# Design review: a minibinder against a RusA-like resolvase

The starting design is a 64-residue minibinder with three helices, and the model finds no settled place for it on its target, a RusA-like resolvase from Caudoviricetes.

Starting design: QLDLDRPFSKDELDRFYAFIEKSPEYHERVNELFSGISAEDMRAAYEAYRRLFREFVLEFLAQQ

Target: MSAAQVSFWAAGVPLPQGSKRIGRNRATGSPVLIDDNAALKSWREVVDHYARQAVKGRERLDEPCAVDLTFYMPRPAGHYRKDGVTLRASAPALWCAVKPDVDKLSRAVLDSLTSAGVWAEDSRAVILRASMQYAALPHEAGVAVLVSALGEGVAA

Predicted complex (target, then binder):
Amino acid sequence: MSAAQVSFWAAGVPLPQGSKRIGRNRATGSPVLIDDNAALKSWREVVDHYARQAVKGRERLDEPCAVDLTFYMPRPAGHYRKDGVTLRASAPALWCAVKPDVDKLSRAVLDSLTSAGVWAEDSRAVILRASMQYAALPHEAGVAVLVSALGEGVAA
Amino acid sequence: QLDLDRPFSKDELDRFYAFIEKSPEYHERVNELFSGISAEDMRAAYEAYRRLFREFVLEFLAQQ
């Protein structure tokens, strides 16, 4: 009787759970709260889609879980030489130590796990391990997600 | 000539994502690749995904 697992990959530029801003309803002109960034909405939809596929036909986890997240972030253009392909010698080799913050990136994923029905509620996540690395190419960006039910011991 | 190691333009990315979104094979193979892995296998799964992604890029470009 192995511990239950949910795992998936979501391709796209990882974005942090964002702020809302006040916009206008086009039909009425009334103020409404809207997302500051349409790209965040698309990112959340991608994560939700793959999370739902990963749990399809399974009961949601209702026990303590460990969550492992590996974010592969796109490099900014400034990491490359003029050819747009060759990395500058000064570019970071592995770790993405710039904004957005890893905790805000994680929050967006955890919220999607809840809405997708991976677990009964996000308080089941008692261990969170998250890292931010650079993807080799921008179109290889995304997040690898692993949620493991904890048995008598800690996943290790 | 095809260069799989170059960054895609925004337009190329948009067309490519539309292509794989409509591909049940892509979704099935990606899900299979990450199914049942352990935390220590996550890096290896990502590297396998990069190879799979390359296969789909080649298929996409062949249909342009």

Every structure and binding outcome here is a prediction, with no measured affinity behind it. Each candidate is made from, and compared with, the current lead, meaning the best design so far.

## 1. Glu21Leu

Glu21Leu, in the binder's first helix, leaves the ranking about where it is. A hydrophobic side chain replaces an acidic one, but the binder docks reliably with neither, so there are no contacts to compare. The starting design remains the current lead.

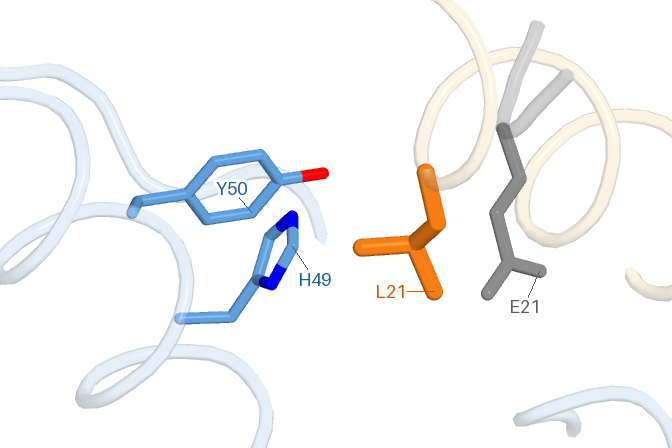
Glu21Leu is shown with target His49 and Tyr50, with the old side chain in gray, the new one in orange and the target's residues in blue. Only one of the repeated predictions is pictured each time, with dashes for its possible hydrogen bonds; the discussion ignores those that don't recur across predictions.

## 2. Arg43Gln

With Arg43Gln, in the third helix, the candidate ranks about level with the current lead. The arginine has no dependable placement, whereas the shorter, neutral glutamine hydrogen-bonds to target Gln133. That polar contact brings no evident advantage, and the change is not kept.

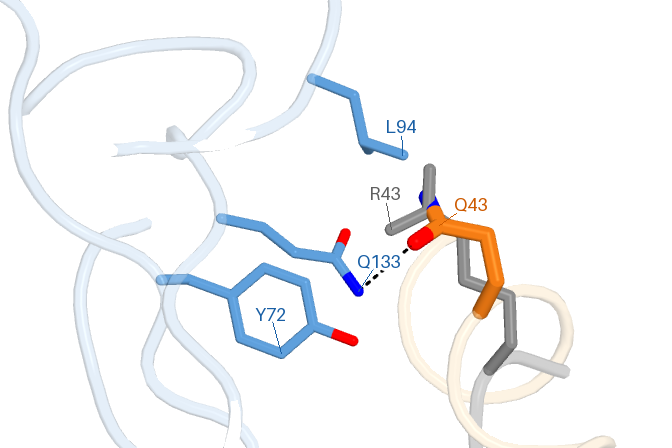
Arg43Gln is shown with target Tyr72, Leu94 and Gln133.

## 3. Met42Phe

Met42Phe, also in the third helix, greatly improves the modelled interface. Where the methionine design has no settled position, Phe42 lies against target Asp68, Ala144, Val145 and Leu146, all on strands. A rigid aromatic ring probably covers this mostly nonpolar patch better than a flexible methionine, giving the helix an anchor. This candidate becomes the current lead.

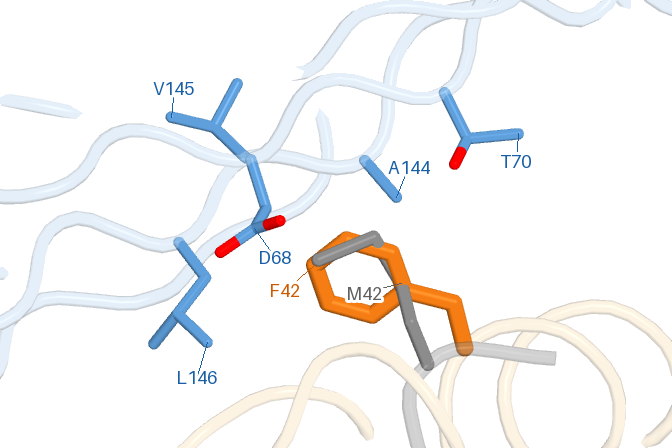
Met42Phe is shown with target Asp68, Thr70, Ala144, Val145 and Leu146.

## 4. Tyr17Asn + Tyr46Arg

The candidate carrying Tyr17Asn + Tyr46Arg is far less likely to bind, by the model. In the current lead, Tyr17 of the first helix hydrogen-bonds to the backbone of target His139. Tyr46, in the third helix, rests against target Trp9, Tyr72 and Glu140 and hydrogen-bonds to the backbone of Ala136 and Glu140. With both rings replaced, the binder no longer docks reliably. The loss cannot be assigned to either change alone, and both are dropped.

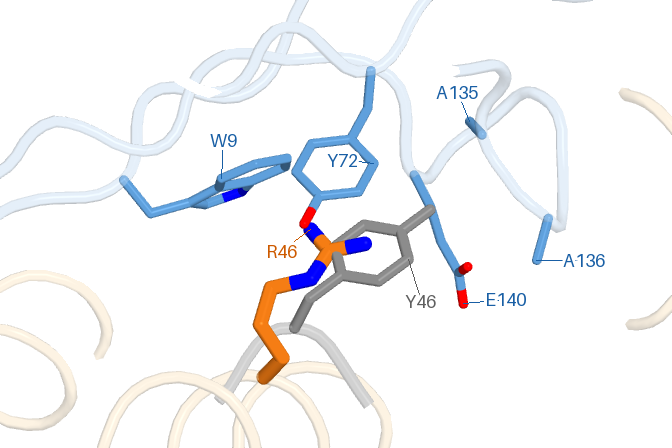
Tyr46Arg is shown with target Trp9, Tyr72, Ala135, Ala136 and Glu140.

## 5. Gly36Tyr + Tyr46Met

Gly36Tyr + Tyr46Met ranks far lower than the current lead. Binder Gly36, in the loop before the third helix, makes a backbone hydrogen bond to target Ser7, and a tyrosine may not suit the turn that glycine allows. Methionine at 46 is hydrophobic but has neither the ring nor the hydroxyl of tyrosine. Either change could explain why the binder's placement becomes uncertain, and neither is kept.

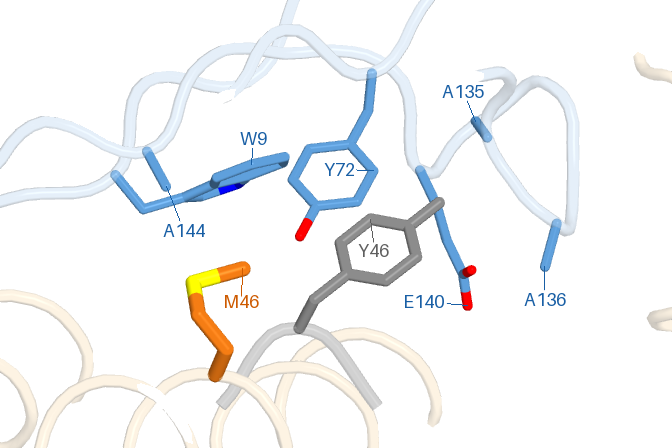
Tyr46Met is shown with target Trp9, Tyr72, Ala135, Ala136, Glu140 and Ala144.

## 6. Tyr46Ile

With Tyr46Ile alone, the modelled interface deteriorates sharply. Losing this tyrosine is enough to cost the binder its defined position. The likely reason is that a short, branched side chain can neither match the ring's fit against target Trp9 and Tyr72 nor hydrogen-bond to the target backbone. Tyr46 stays.

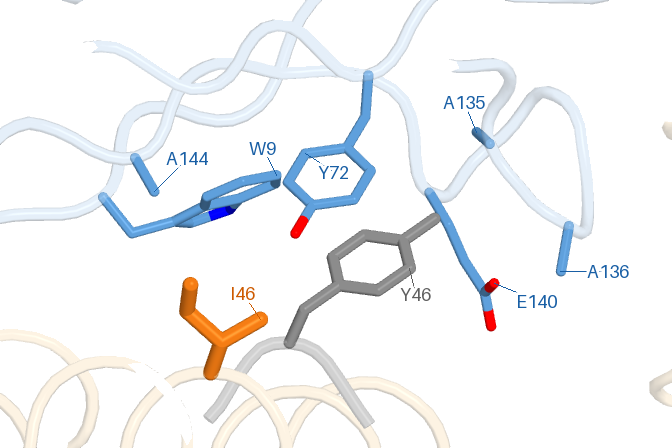
Tyr46Ile is shown with target Trp9, Tyr72, Ala135, Ala136, Glu140 and Ala144.

## 7. Ser38Thr

Ser38Thr makes no appreciable difference to the ranking. The serine, in the loop leading into the third helix, only grazes target Leu146, and threonine brushes both Leu146 and Gln5. The position appears to lie at the rim of the interface, where an extra methyl group matters little. The current lead keeps its serine.

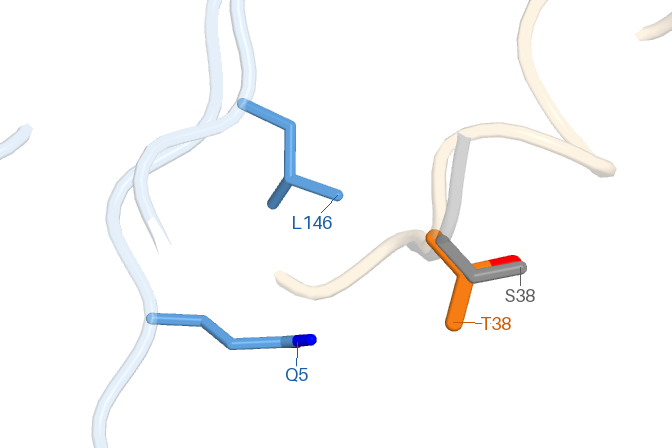
Ser38Thr is shown with target Gln5 and Leu146.

## 8. Ala39Leu

Ala39Leu makes the design much less likely to bind, by the model. The alanine, early in the third helix, sits against target Asp68, which binder Phe42 also touches. With leucine there, no reliable docking remains. There is probably room for a methyl group but not for a bulky hydrophobic side chain beside the acid, and the change is discarded.

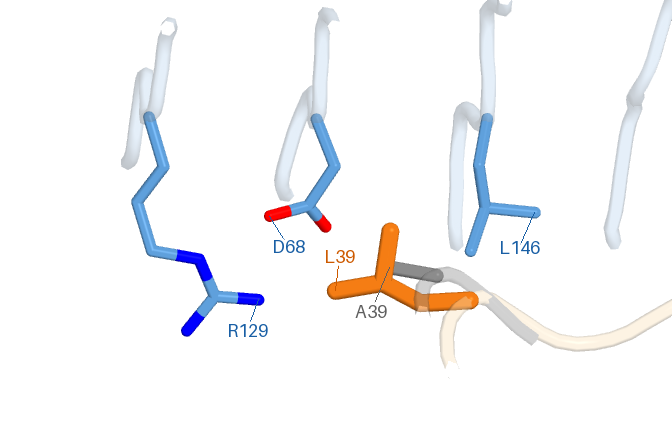
Ala39Leu is shown with target Asp68, Arg129 and Leu146.

## 9. Asn31Gln + Phe53Leu

Asn31Gln + Phe53Leu ranks far higher than the current lead. In the second helix, Asn31 lightly touches target Tyr50 and Gln53, and Gln31 keeps only the faint contact with Gln53. In the third helix, binder Phe53 lies against target His139, while Leu53 meets both His139 and Glu140.

Contacts also appear toward the binder's N-terminus: Pro7 with target Val85, Leu13 with target Pro138, and Phe16 with target His139. The smaller leucine may let the first and third helices close around His139, although neither change is tested alone. Both are carried forward with Phe42 in the new current lead.

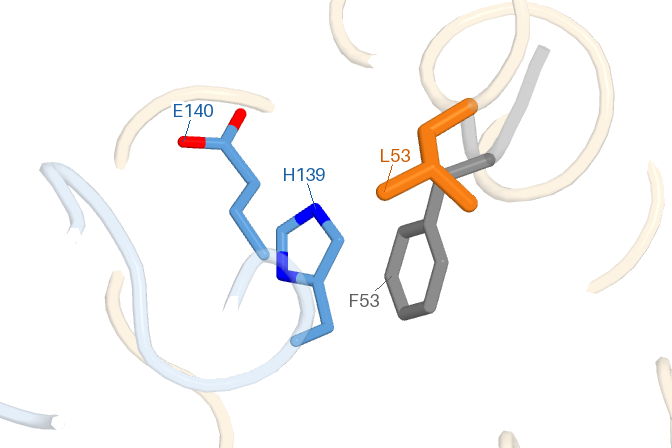
Phe53Leu is shown with target His139 and Glu140.

## 10. Tyr46Val

Under Tyr46Val, the modelled interface deteriorates badly. In the current lead, Tyr46 contacts target Trp9 and Tyr72 and hydrogen-bonds to the backbone of Glu140. The binder still docks with valine, but that residue reaches only Tyr72. The lost Trp9 contact and hydrogen bond plausibly account for the drop, and the change is not kept.

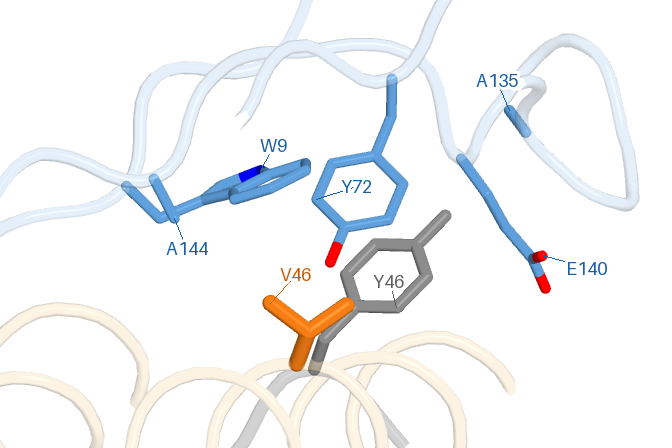
Tyr46Val is shown with target Trp9, Tyr72, Ala135, Glu140 and Ala144.

## 11. Tyr49Phe + Leu53Val

The candidate with Tyr49Phe + Leu53Val, both in the third helix, is about as likely to bind as the current lead, by the model. Binder Tyr49 lies against target Trp9 and hydrogen-bonds to it; phenylalanine keeps the packing, loses the bond and also touches target Glu140. Val53 retains target His139 but gives up leucine's contact with Glu140.

Elsewhere, binder Gln31 gains a hydrogen bond to the backbone of target Trp9, and binder Phe34 reaches target Ala144. Meanwhile, binder Pro7 leaves target Val85, and binder Tyr17 leaves target Ala11 and Gly12. Gains and losses seem to cancel, and the current lead is unchanged.

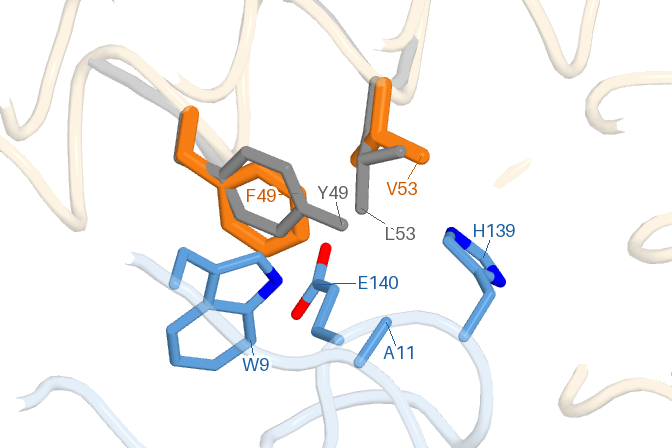
Tyr49Phe + Leu53Val is shown with target Trp9, Ala11, His139 and Glu140.

## 12. Tyr49Phe

On its own, Tyr49Phe ranks lower. The ring still rests on target Trp9, but the hydrogen bond goes with the hydroxyl, which suggests that the bond contributes. By comparison, Leu53Val appears to offset this cost in the previous candidate, perhaps through the rearranged contacts. Tyr49 is retained.

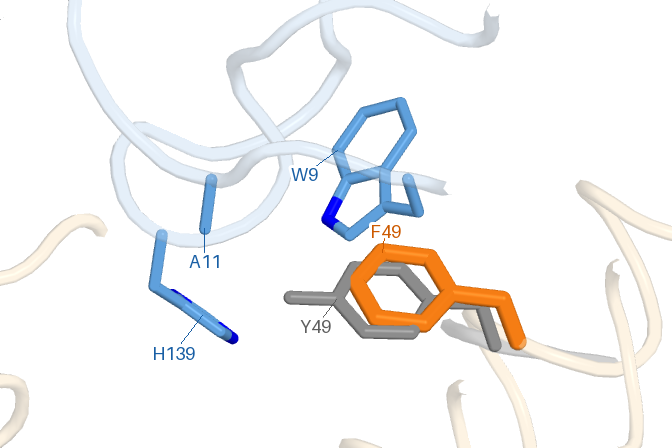
Tyr49Phe is shown with target Trp9, Ala11 and His139.

## 13. Tyr46Lys

By the model, Tyr46Lys leaves the design far less likely to bind. Lysine's long chain still touches target Trp9 and Tyr72, but the hydrogen bond to the Glu140 backbone is gone. New packing of binder Val30 against target Tyr50 and a backbone hydrogen bond from binder Ile37 to target Ser7 do not compensate. Merely reaching the aromatic residues seems insufficient, and a charge among them may carry its own cost. The current lead stands.

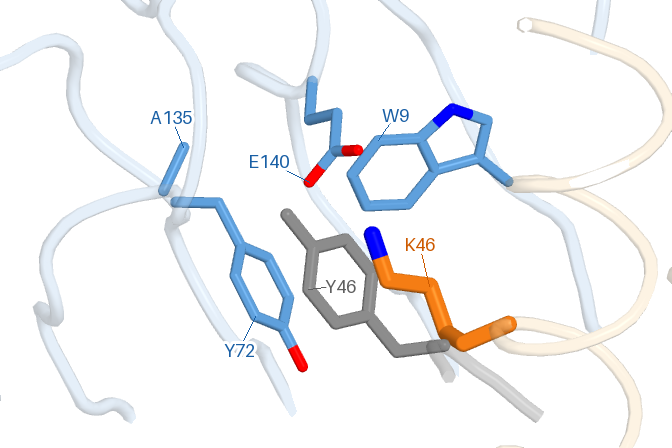
Tyr46Lys is shown with target Trp9, Tyr72, Ala135 and Glu140.

## 14. Arg50Ser

Arg50Ser, in the third helix, sends the candidate much lower in the ranking. The arginine lies along target Glu140 and forms a salt bridge with it. Serine still hydrogen-bonds to Glu140, so the loss probably reflects the missing positive charge, the missing packing of the long side chain, or both. Arg50 stays.

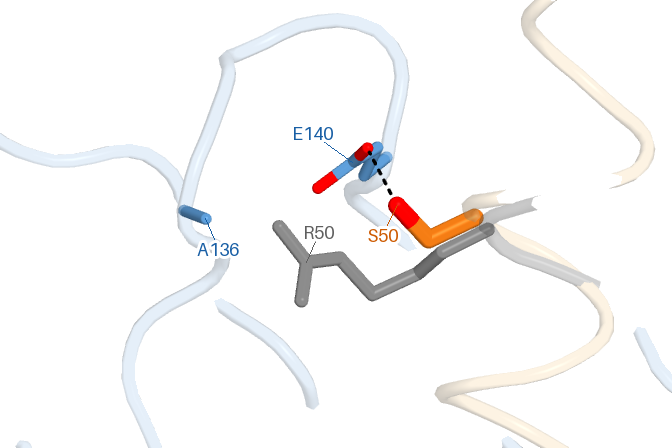
Arg50Ser is shown with target Ala136 and Glu140.

## 15. His27Trp + Tyr49Phe

With His27Trp + Tyr49Phe, the modelled interface deteriorates severely. Binder His27, in the second helix, touches and hydrogen-bonds to target Tyr50, whereas the larger tryptophan lies against target Ala11. Phe49 contacts target Trp9 and Glu140 but again lacks the hydrogen bond to Trp9.

The whole binder shifts. Its Tyr17 meets target His139, its Gln31 bonds to the Trp9 backbone and its Phe34 reaches Ala144, but its Pro7 comes away from target Tyr80, Val85 and Pro138. Because the drop exceeds that of Tyr49Phe alone, the tryptophan probably adds to the damage. Neither change is kept.

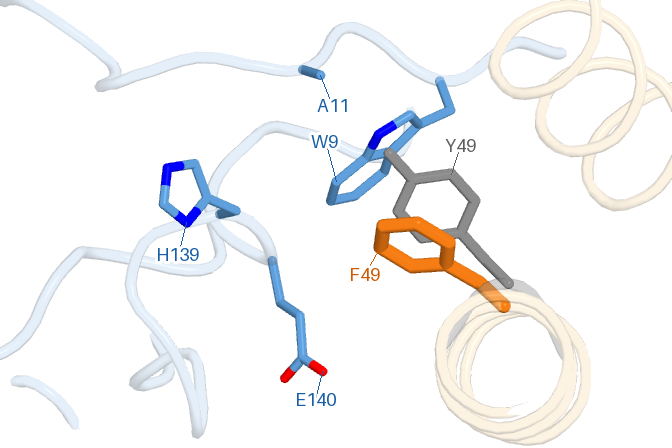
Tyr49Phe is shown with target Trp9, Ala11, His139 and Glu140.

## 16. Leu53Tyr

Leu53Tyr ranks far below the current lead. The tyrosine keeps leucine's contacts with target His139 and Glu140 and adds hydrogen bonds to His139 and the Glu140 backbone, while binder Val57 loses touch with His139. These contacts do not readily explain so large a drop. An aromatic ring may crowd this site, which would fit the better showing of designs with leucine or valine here than with phenylalanine. Leu53 is retained.

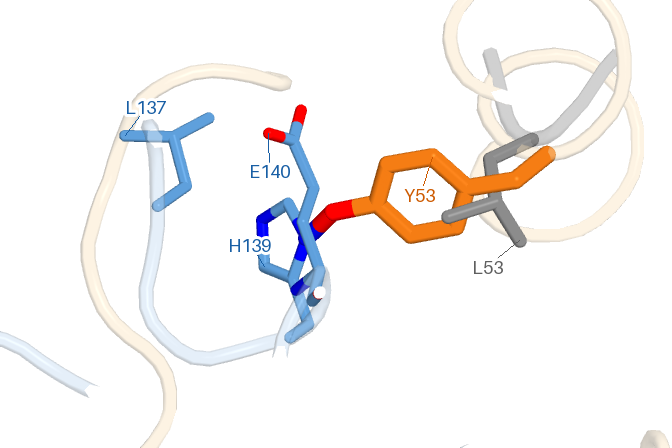
Leu53Tyr is shown with target Leu137, His139 and Glu140.

## The resulting design

The best design overall is candidate 9, which carries Asn31Gln + Met42Phe + Phe53Leu. It ranks far higher than the starting design, and its interface is predicted with confidence.

Final design: QLDLDRPFSKDELDRFYAFIEKSPEYHERVQELFSGISAEDFRAAYEAYRRLLREFVLEFLAQQ

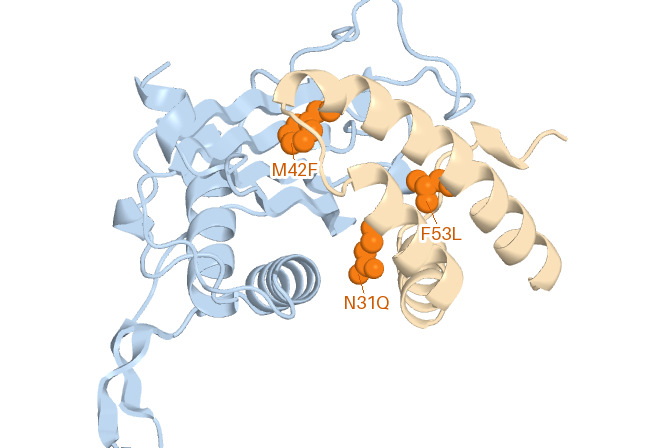
The whole final complex is shown with the target in pale blue, the binder in pale orange and the side chains that differ from the start as orange spheres.

## What this target wants from a binder

The predictions favor an interface carried by the binder's third helix. Phenylalanine at 42 covers target Ala144, Val145 and Leu146. Tyrosine at 46 combines packing against target Trp9 and Tyr72 with a hydrogen bond to the Glu140 backbone, and every candidate that replaces it ranks far lower. Tyrosine at 49 offers both ring and hydroxyl to target Trp9, arginine at 50 pairs with target Glu140, and a modest aliphatic side chain such as leucine at 53 fits beside target His139.

Around this core, binder Pro7, Phe8, Leu13, Phe16 and Val57 enclose target Pro138 and His139, the backbones of binder Phe34 and Gly36 bond to target Ser7, and binder His27 engages target Tyr50. None of these is varied alone, so their individual worth is less certain.

The predictions argue against bulk at 39, aliphatic or charged replacements at 46, removing the hydroxyl at 49 without another change, a short neutral residue at 50 and an aromatic ring at 53. They favor side chains whose size and chemistry both fit the site, since added hydrogen bonds alone do not reliably improve the modelled interface.